Scientist: The target is a serine/threonine protein kinase from Paenibacillus, possibly just one domain of it: MEMFHFRGTADVIIARQRGRDIAKAIGFGLVDQTIVAYIISELAVKLHSPLSGRGYMVIRTIAGCREESKLGIEVRLFDQFHGLSRVQVSSLEKLVDDMDVIRDRAHGTVMTFRKWLVSPLHID

The starting nanobody, numbered sequentially along its chain: EVQLQASGGGLVQAGGSLRLSCAASRSFSFSGRRGWYRQAPGKQRELVASIYVNGRTYYPDSVKGRFAISRDNAENTVYLQMNSLKPEDTAVYYCNTRDADFRDFWGQGTQVTVSS

Structure prediction before any mutation:
Amino acid sequence: MEMFHFRGTADVIIARQRGRDIAKAIGFGLVDQTIVAYIISELAVKLHSPLSGRGYMVIRTIAGCREESKLGIEVRLFDQFHGLSRVQVSSLEKLVDDMDVIRDRAHGTVMTFRKWLVSPLHID
Amino acid sequence: EVQLQASGGGLVQAGGSLRLSCAASRSFSFSGRRGWYRQAPGKQRELVASIYVNGRTYYPDSVKGRFAISRDNAENTVYLQMNSLKPEDTAVYYCNTRDADFRDFWGQGTQVTVSS
């Protein structure tokens, strides 16, 4: 599990590269590694925006069920100033397996994005 | 609270088809994994189909090629088309959704009975 705070553009580059490295390490191919890096970059830029205020991102590996998927990557976004909405990230829906946006005026916005590794031995 | 309504079950002869549907309540807006499970008497509940927000699907070998899951995100509804039904497909079928914290939500089951 890795946490990223975005105070400058260097932090975006670091998070993007780390997400790509994690995706590679658990076995994602180059296309999926690029998709993971893209998702992180898009979310990090929006979190760094002066209008969204300061938020943070958590990147982790996740475990699935044996029959369906064994490993995946999760990106979770915490935006206490409610700068982000589902509309602003709706284009990511086609790139991810799971997506959730919880918005609470008192506690902030939490967004969750997941991509599951499809084993080369199990063709859908 | 999330409420799921499964429907479309019934009695059908072997080789026949049925289409199940599962509507979620309007208050449910999670764009995550949806699934169909079945449970025959004396057996554990088993997964028969999953669908993800991007349309990717999964089927166990026992139903692959015979069952097809689909979703209508605008209507919060998921469907299971069951073709080439066999007596061993006889079970109560349950729809499921899973939230971002891996919490499962279950609908009431619908009985599917396949006669020889």

Colleague: Every structure and binding outcome here comes from prediction, not measurement.

Scientist: The first trial introduces R33S and R56P into the nanobody. What happens to binding?

Colleague: Predicted binding decreases sharply. In the starting design, our baseline, R33 in CDR1 forms a salt bridge with target E68, and R56 in CDR2 forms one with target D97. The variant cannot be placed reliably on the target. Losing both positive charges at an acidic patch is a plausible cause, though proline could also strain the loop.

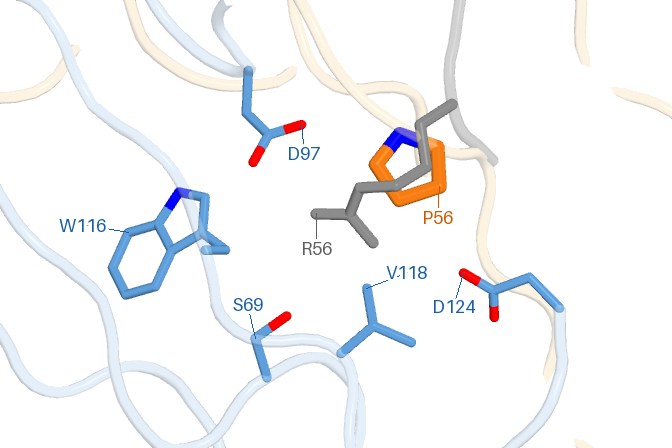
R56P near target D97, W116 and V118, with the variant laid onto the earlier pose; old side chains are gray, new ones orange and target residues blue. Only one of the repeated predictions is pictured each time, with dashes for its possible hydrogen bonds; the description keeps to bonds found in a majority of the models.

Scientist: Is a variant with S50H, Y52H and N54K, all in CDR2, a stronger binder?

Colleague: No, it's predicted to be far weaker, with no dependable binding orientation. In the baseline, S50 and Y52 hydrogen-bond to target E68, and N54 to target V96 and D97. The bulkier replacements at 50 and 54 may not fit, but the blame can't be divided.

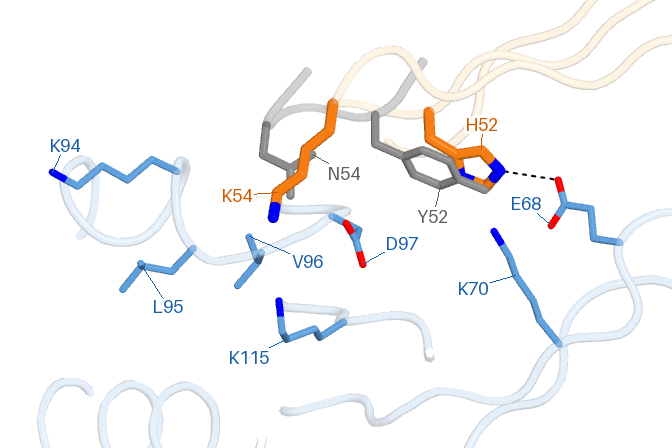
N54K and Y52H, with target E68, K94, V96 and D97.

Scientist: How do R33T, R56Y and Y58W change affinity for the target?

Colleague: They probably lower it a great deal, and the complex is left uncertain. Both arginine salt bridges are again forfeited, while Y58 in CDR2, which hydrogen-bonds to the backbone of target E67, gives way to a larger ring. Aromatic bulk doesn't appear to substitute for charge here.

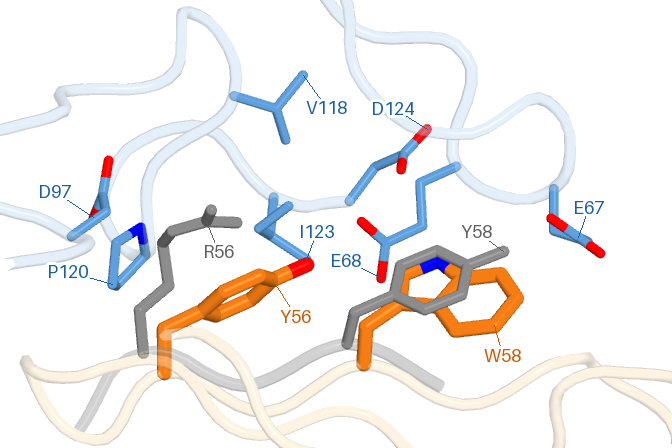
Y58W and R56Y, with target E67, E68, D97 and V118.

Scientist: Does the nanobody bind better with R33D, S50G and R56S?

Colleague: No, the prediction is much worse, without a convincing complex. The same arginines go, along with the S50 hydroxyl that bonds to target E68. In the old orientation, aspartate 33 would also face that glutamate, which should be repulsive.

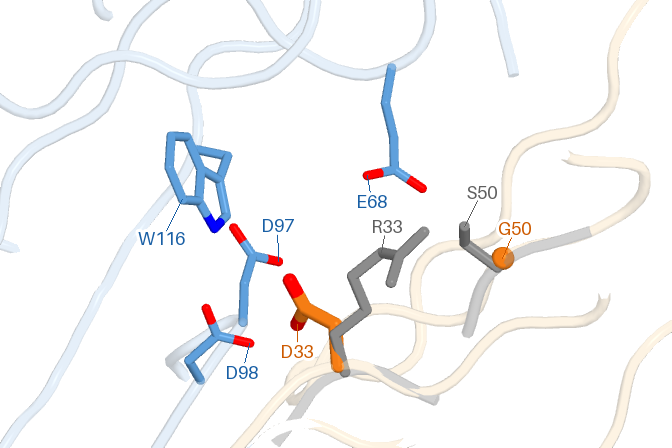
R33D and S50G laid onto the earlier pose, with target E68, D97 and D98.

Scientist: Assuming a variant with V53A and D99Y were built, would it beat the baseline?

Colleague: Probably not; it would fall short. V53 in CDR2 nestles against target E93, V96, D97 and D98, whereas alanine keeps only the backbone hydrogen bond to D97. Binder position 99 in CDR3 just grazes the target as either residue. The lost valine packing is a reasonable suspect, although binder D101 also loses its salt bridge to target R76.

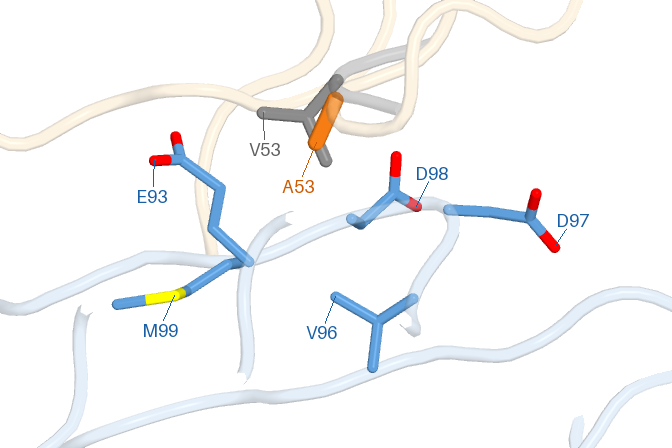
V53A, with target E93, V96, D97 and D98.

Scientist: Would Y52N alone hurt how this binder sticks to the target?

Colleague: Yes, it's predicted to hurt badly, leaving no trustworthy placement. Besides bonding to target E68, the tyrosine rests against target D97 and W116. Asparagine can hydrogen-bond too, but presumably lacks the reach and broad surface for this site.

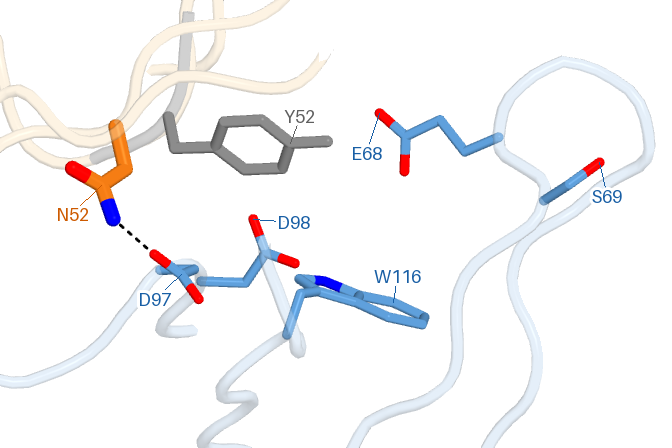
Y52N, with target E68, D97 and W116.

Scientist: Suppose the mutation is Y52I instead. What happens to binding?

Colleague: Predicted binding drops steeply, and again the nanobody finds no clear seat. Isoleucine is hydrophobic, but it is short and branched, with no hydroxyl for target E68. That suggests the space beside target W116 needs a particular shape, not just something greasy.

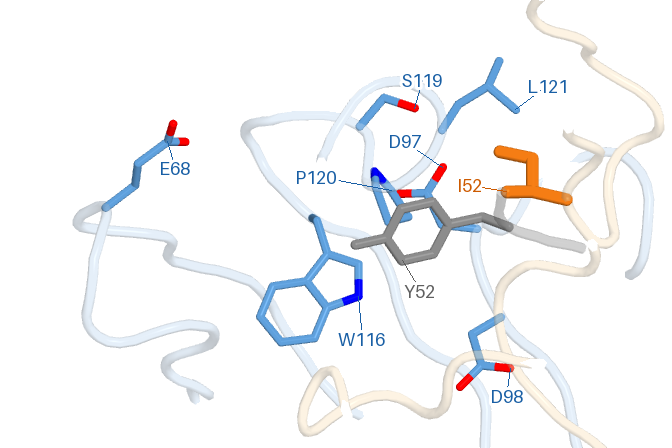
Y52I, with target E68, D97, D98 and W116.

Scientist: Is the variant with F30L, R33P and A100L a stronger binder?

Colleague: No, it's expected to be much weaker, and its orientation is unresolved. In the baseline, F30 in CDR1 lies against target D100, and the backbone of A100 in CDR3 bonds to target R76 and R114. Leucine might crowd that close approach. Proline at 33 removes both the charge that pairs with target E68 and the backbone NH, so there are several possible causes.

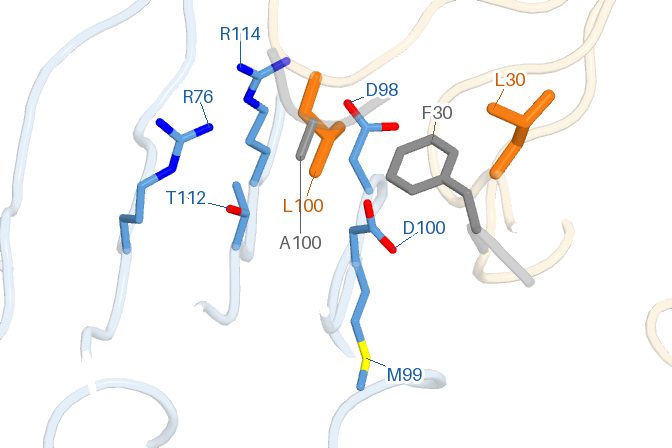
A100L and F30L, with target R76, D100 and R114.

Scientist: How do S31R and N54G change affinity?

Colleague: They probably raise it, and this becomes the baseline. Position 31 in CDR1 trades a hydrogen bond to target R86 for a salt bridge with E93 on a target helix, keeping its backbone bond to target M99. Glycine 54 gives up the asparagine's side-chain contacts and bonds backbone to backbone with target V96. Either change may outweigh the new closeness of R31 to the positive R86; the trial doesn't separate them.

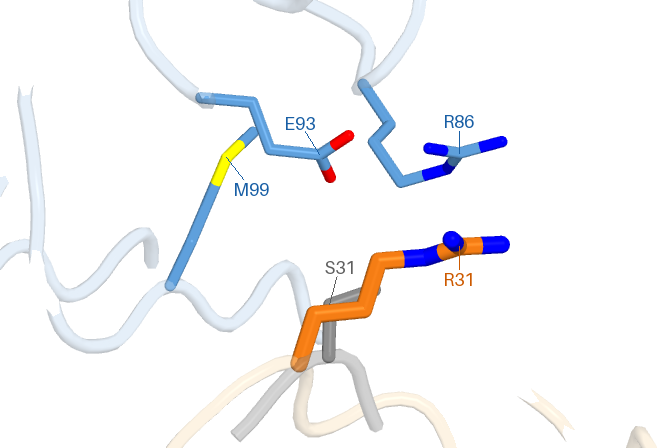
S31R, with target R86, E93 and M99.

Scientist: Does that baseline bind better with Y52F?

Colleague: No, it's predicted to bind worse. The ring still sits against target D97 and W116, but it merely touches target E68 without a hydrogen bond, and the contact with target V118 goes. The hydroxyl seems useful in this setting, while the milder loss than with asparagine or isoleucine suggests the ring matters more.

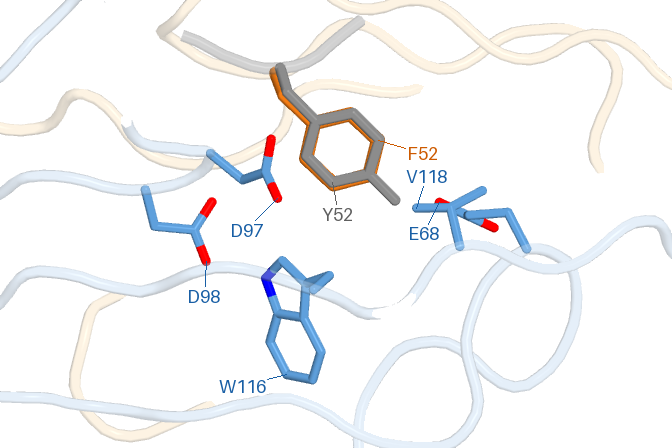
Y52F, with target E68, D97, W116 and V118.

Scientist: If the S50Y variant were built, would it beat the baseline?

Colleague: Probably not; it would fall far short. The small serine hydrogen-bonds to target E68, whereas tyrosine only brushes it. Binder Y52 loses its own bond to E68 as well, and binder R33 and L47 lose contact with target R66 and E67. I infer that a large side chain here disturbs the fit of that whole target loop.

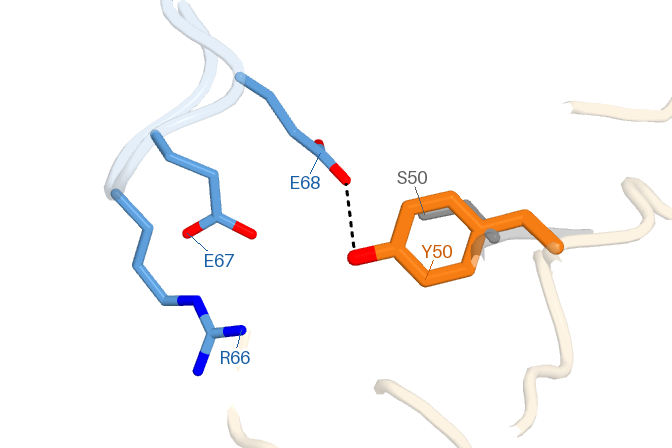
S50Y, with target R66, E67 and E68.

Scientist: Would R33Y hurt binding?

Colleague: Yes, it's predicted to hurt. Tyrosine keeps the contact with target R66 and the backbone bond to target D98, but cannot form the salt bridge with target E68. Although the mutation removes a positive charge from beside R66, the salt bridge appears to be worth more than that relief.

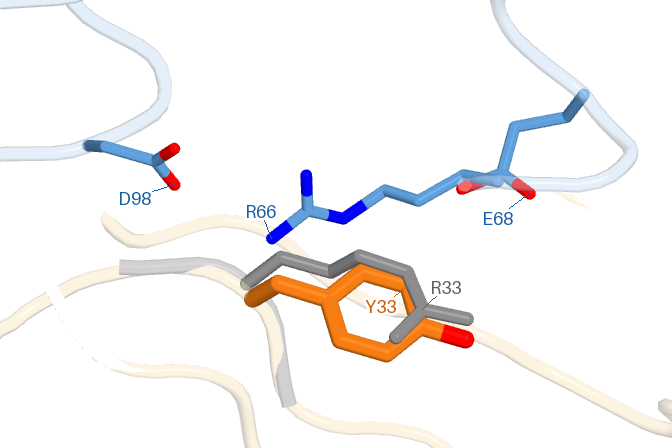
R33Y, with target R66, E68 and D98.

Scientist: The next trial introduces Y52R. What happens to binding?

Colleague: Predicted binding decreases greatly. Arginine does form salt bridges with target E68 and D98, but it gives up the ring's contacts with target W116 and V118. Binder R31 also loses its backbone bond to target M99. Matching the nearby charge apparently cannot make up for the missing aromatic surface.

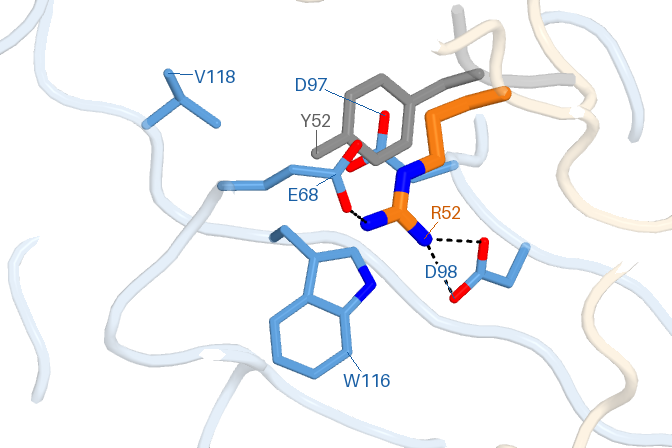
Y52R, with target E68, D98, W116 and V118.

Scientist: Is the variant with F30N and F102T a stronger binder?

Colleague: No, it's modelled as far weaker. Binder F30 covers target D98 and D100, while asparagine makes no lasting contact. F102 in CDR3 leans on target I62, R114 and W116, while threonine scarcely reaches R114. Several CDR1 hydrogen bonds vanish too. Both rings probably help seat the nanobody on the target's strands, though their separate shares are unknown.

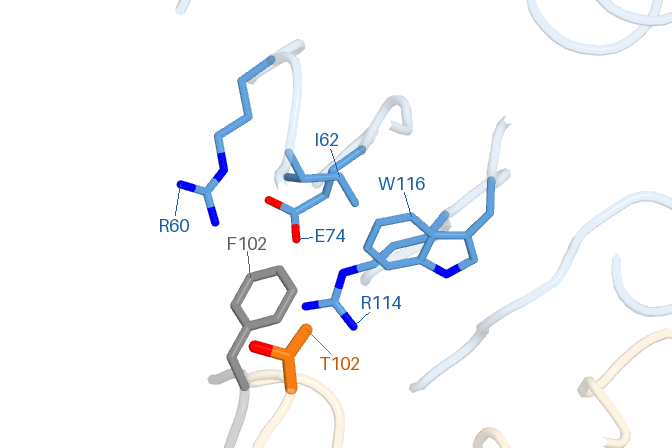
F102T, with target I62, R114 and W116.

Scientist: How do F28G, Y52F and Y59L together change affinity?

Colleague: They probably raise it, so all three enter the baseline. F52 lacks the hydrogen bond to target E68 but lies against it and target D97, W116 and now also retains V118. In the framework, Y37 gains a hydrogen bond to target E67, and L47 meets target E68.

Scientist: But Y52F alone is predicted to weaken binding. Why the difference?

Colleague: The contacts don't settle that. Neither position 28 in CDR1 nor 59 in CDR2 touches the target consistently, before or after. They may alter how the loops sit, but only the combination can be credited.

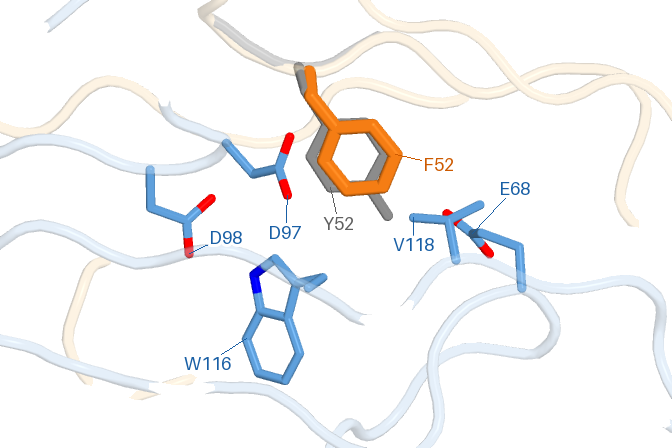
Y52F, with target E68, D97, W116 and V118.

Scientist: Does the nanobody bind better with T57A added?

Colleague: Yes, it's predicted to bind better, and the mutation joins the baseline. Neither threonine nor alanine at this CDR2 position holds a contact with the target. Elsewhere, binder R33 gains a salt bridge with target E67, and L47 leaves target E68. The effect looks indirect, perhaps a small adjustment of the loop.

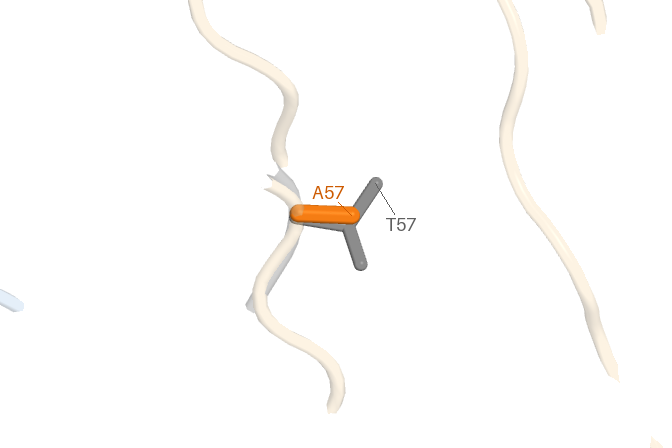
T57A, with no target residue close enough to be drawn.

Scientist: Would a variant with F52Y, F102Y and D104I beat that baseline?

Colleague: Probably not; it would fall short. Y52 regains the hydrogen bond to target E68, and Y102 bonds to target D98 and R114. However, Y102 leaves target W116, and isoleucine at 104 in CDR3 touches target E67 in place of the aspartate's salt bridge with target R66. The whole nanobody shifts, so the new hydrogen bonds may come at the expense of the overall fit.

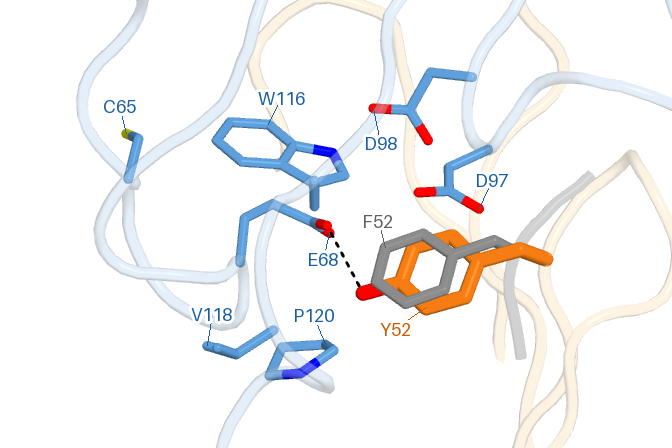
F52Y, with target E68, D97, W116 and P120.

Scientist: Would F52R hurt binding?

Colleague: Yes, it's predicted to hurt severely. Arginine pairs with target E68 and D98, and this time still touches target W116, but it loses target C65 and V118. Binder R98 also loses its bond to the backbone of target G64. As with Y52R, a flexible charged chain seems a poor stand-in for a flat ring.

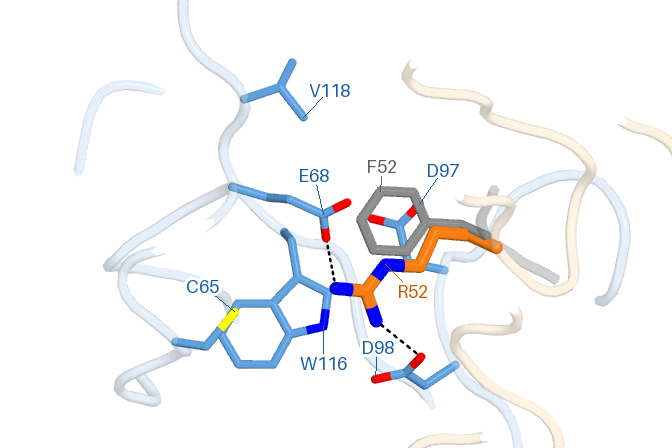
F52R, with target C65, E68, D98, W116 and V118.

Scientist: Which design is best overall?

Colleague: The one carrying F28G, S31R, Y52F, N54G, T57A and Y59L. It is predicted to bind far better than the start, with a confidently modelled interface.

Its sequence is: EVQLQASGGGLVQAGGSLRLSCAASRSGSFRGRRGWYRQAPGKQRELVASIFVGGRAYLPDSVKGRFAISRDNAENTVYLQMNSLKPEDTAVYYCNTRDADFRDFWGQGTQVTVSS

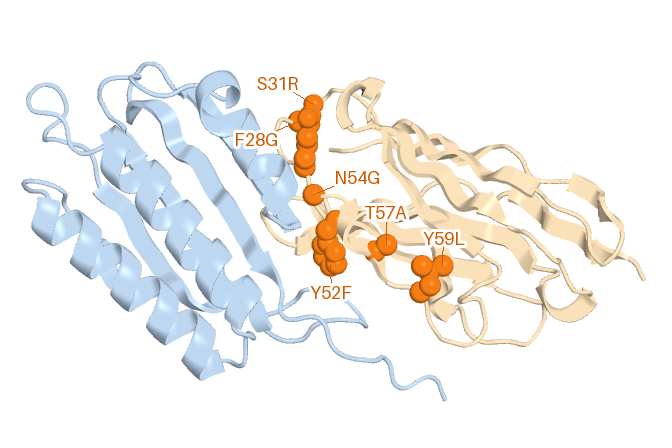
The whole final complex, with the target pale blue, the binder pale orange and side chains that differ from the start as orange spheres.

Scientist: So what does this target want from a binder?

Colleague: The predictions favor an aromatic ring at binder position 52, against target D97, W116 and V118, with phenylalanine or tyrosine preferred according to the surrounding sequence. They also favor arginine at 33 for target E67 and E68, and a small serine at 50 to hydrogen-bond with E68.

Other preferences rest on grouped mutations and are less certain: arginines at 31 and 56 for target E93 and D97, valine at 53 and glycine at 54 along the target's V96 and D97 backbone, phenylalanines at 30 and 102 over its strands, and aspartate at 104 for target R66. Positions without direct contact can matter too, as alanine at 57 suggests.

The predictions argue against bulk at 50, removing the charge at 33, and replacing the ring at 52 with asparagine, isoleucine or arginine. On this acidic patch, they favor added salt bridges only when the close packing survives.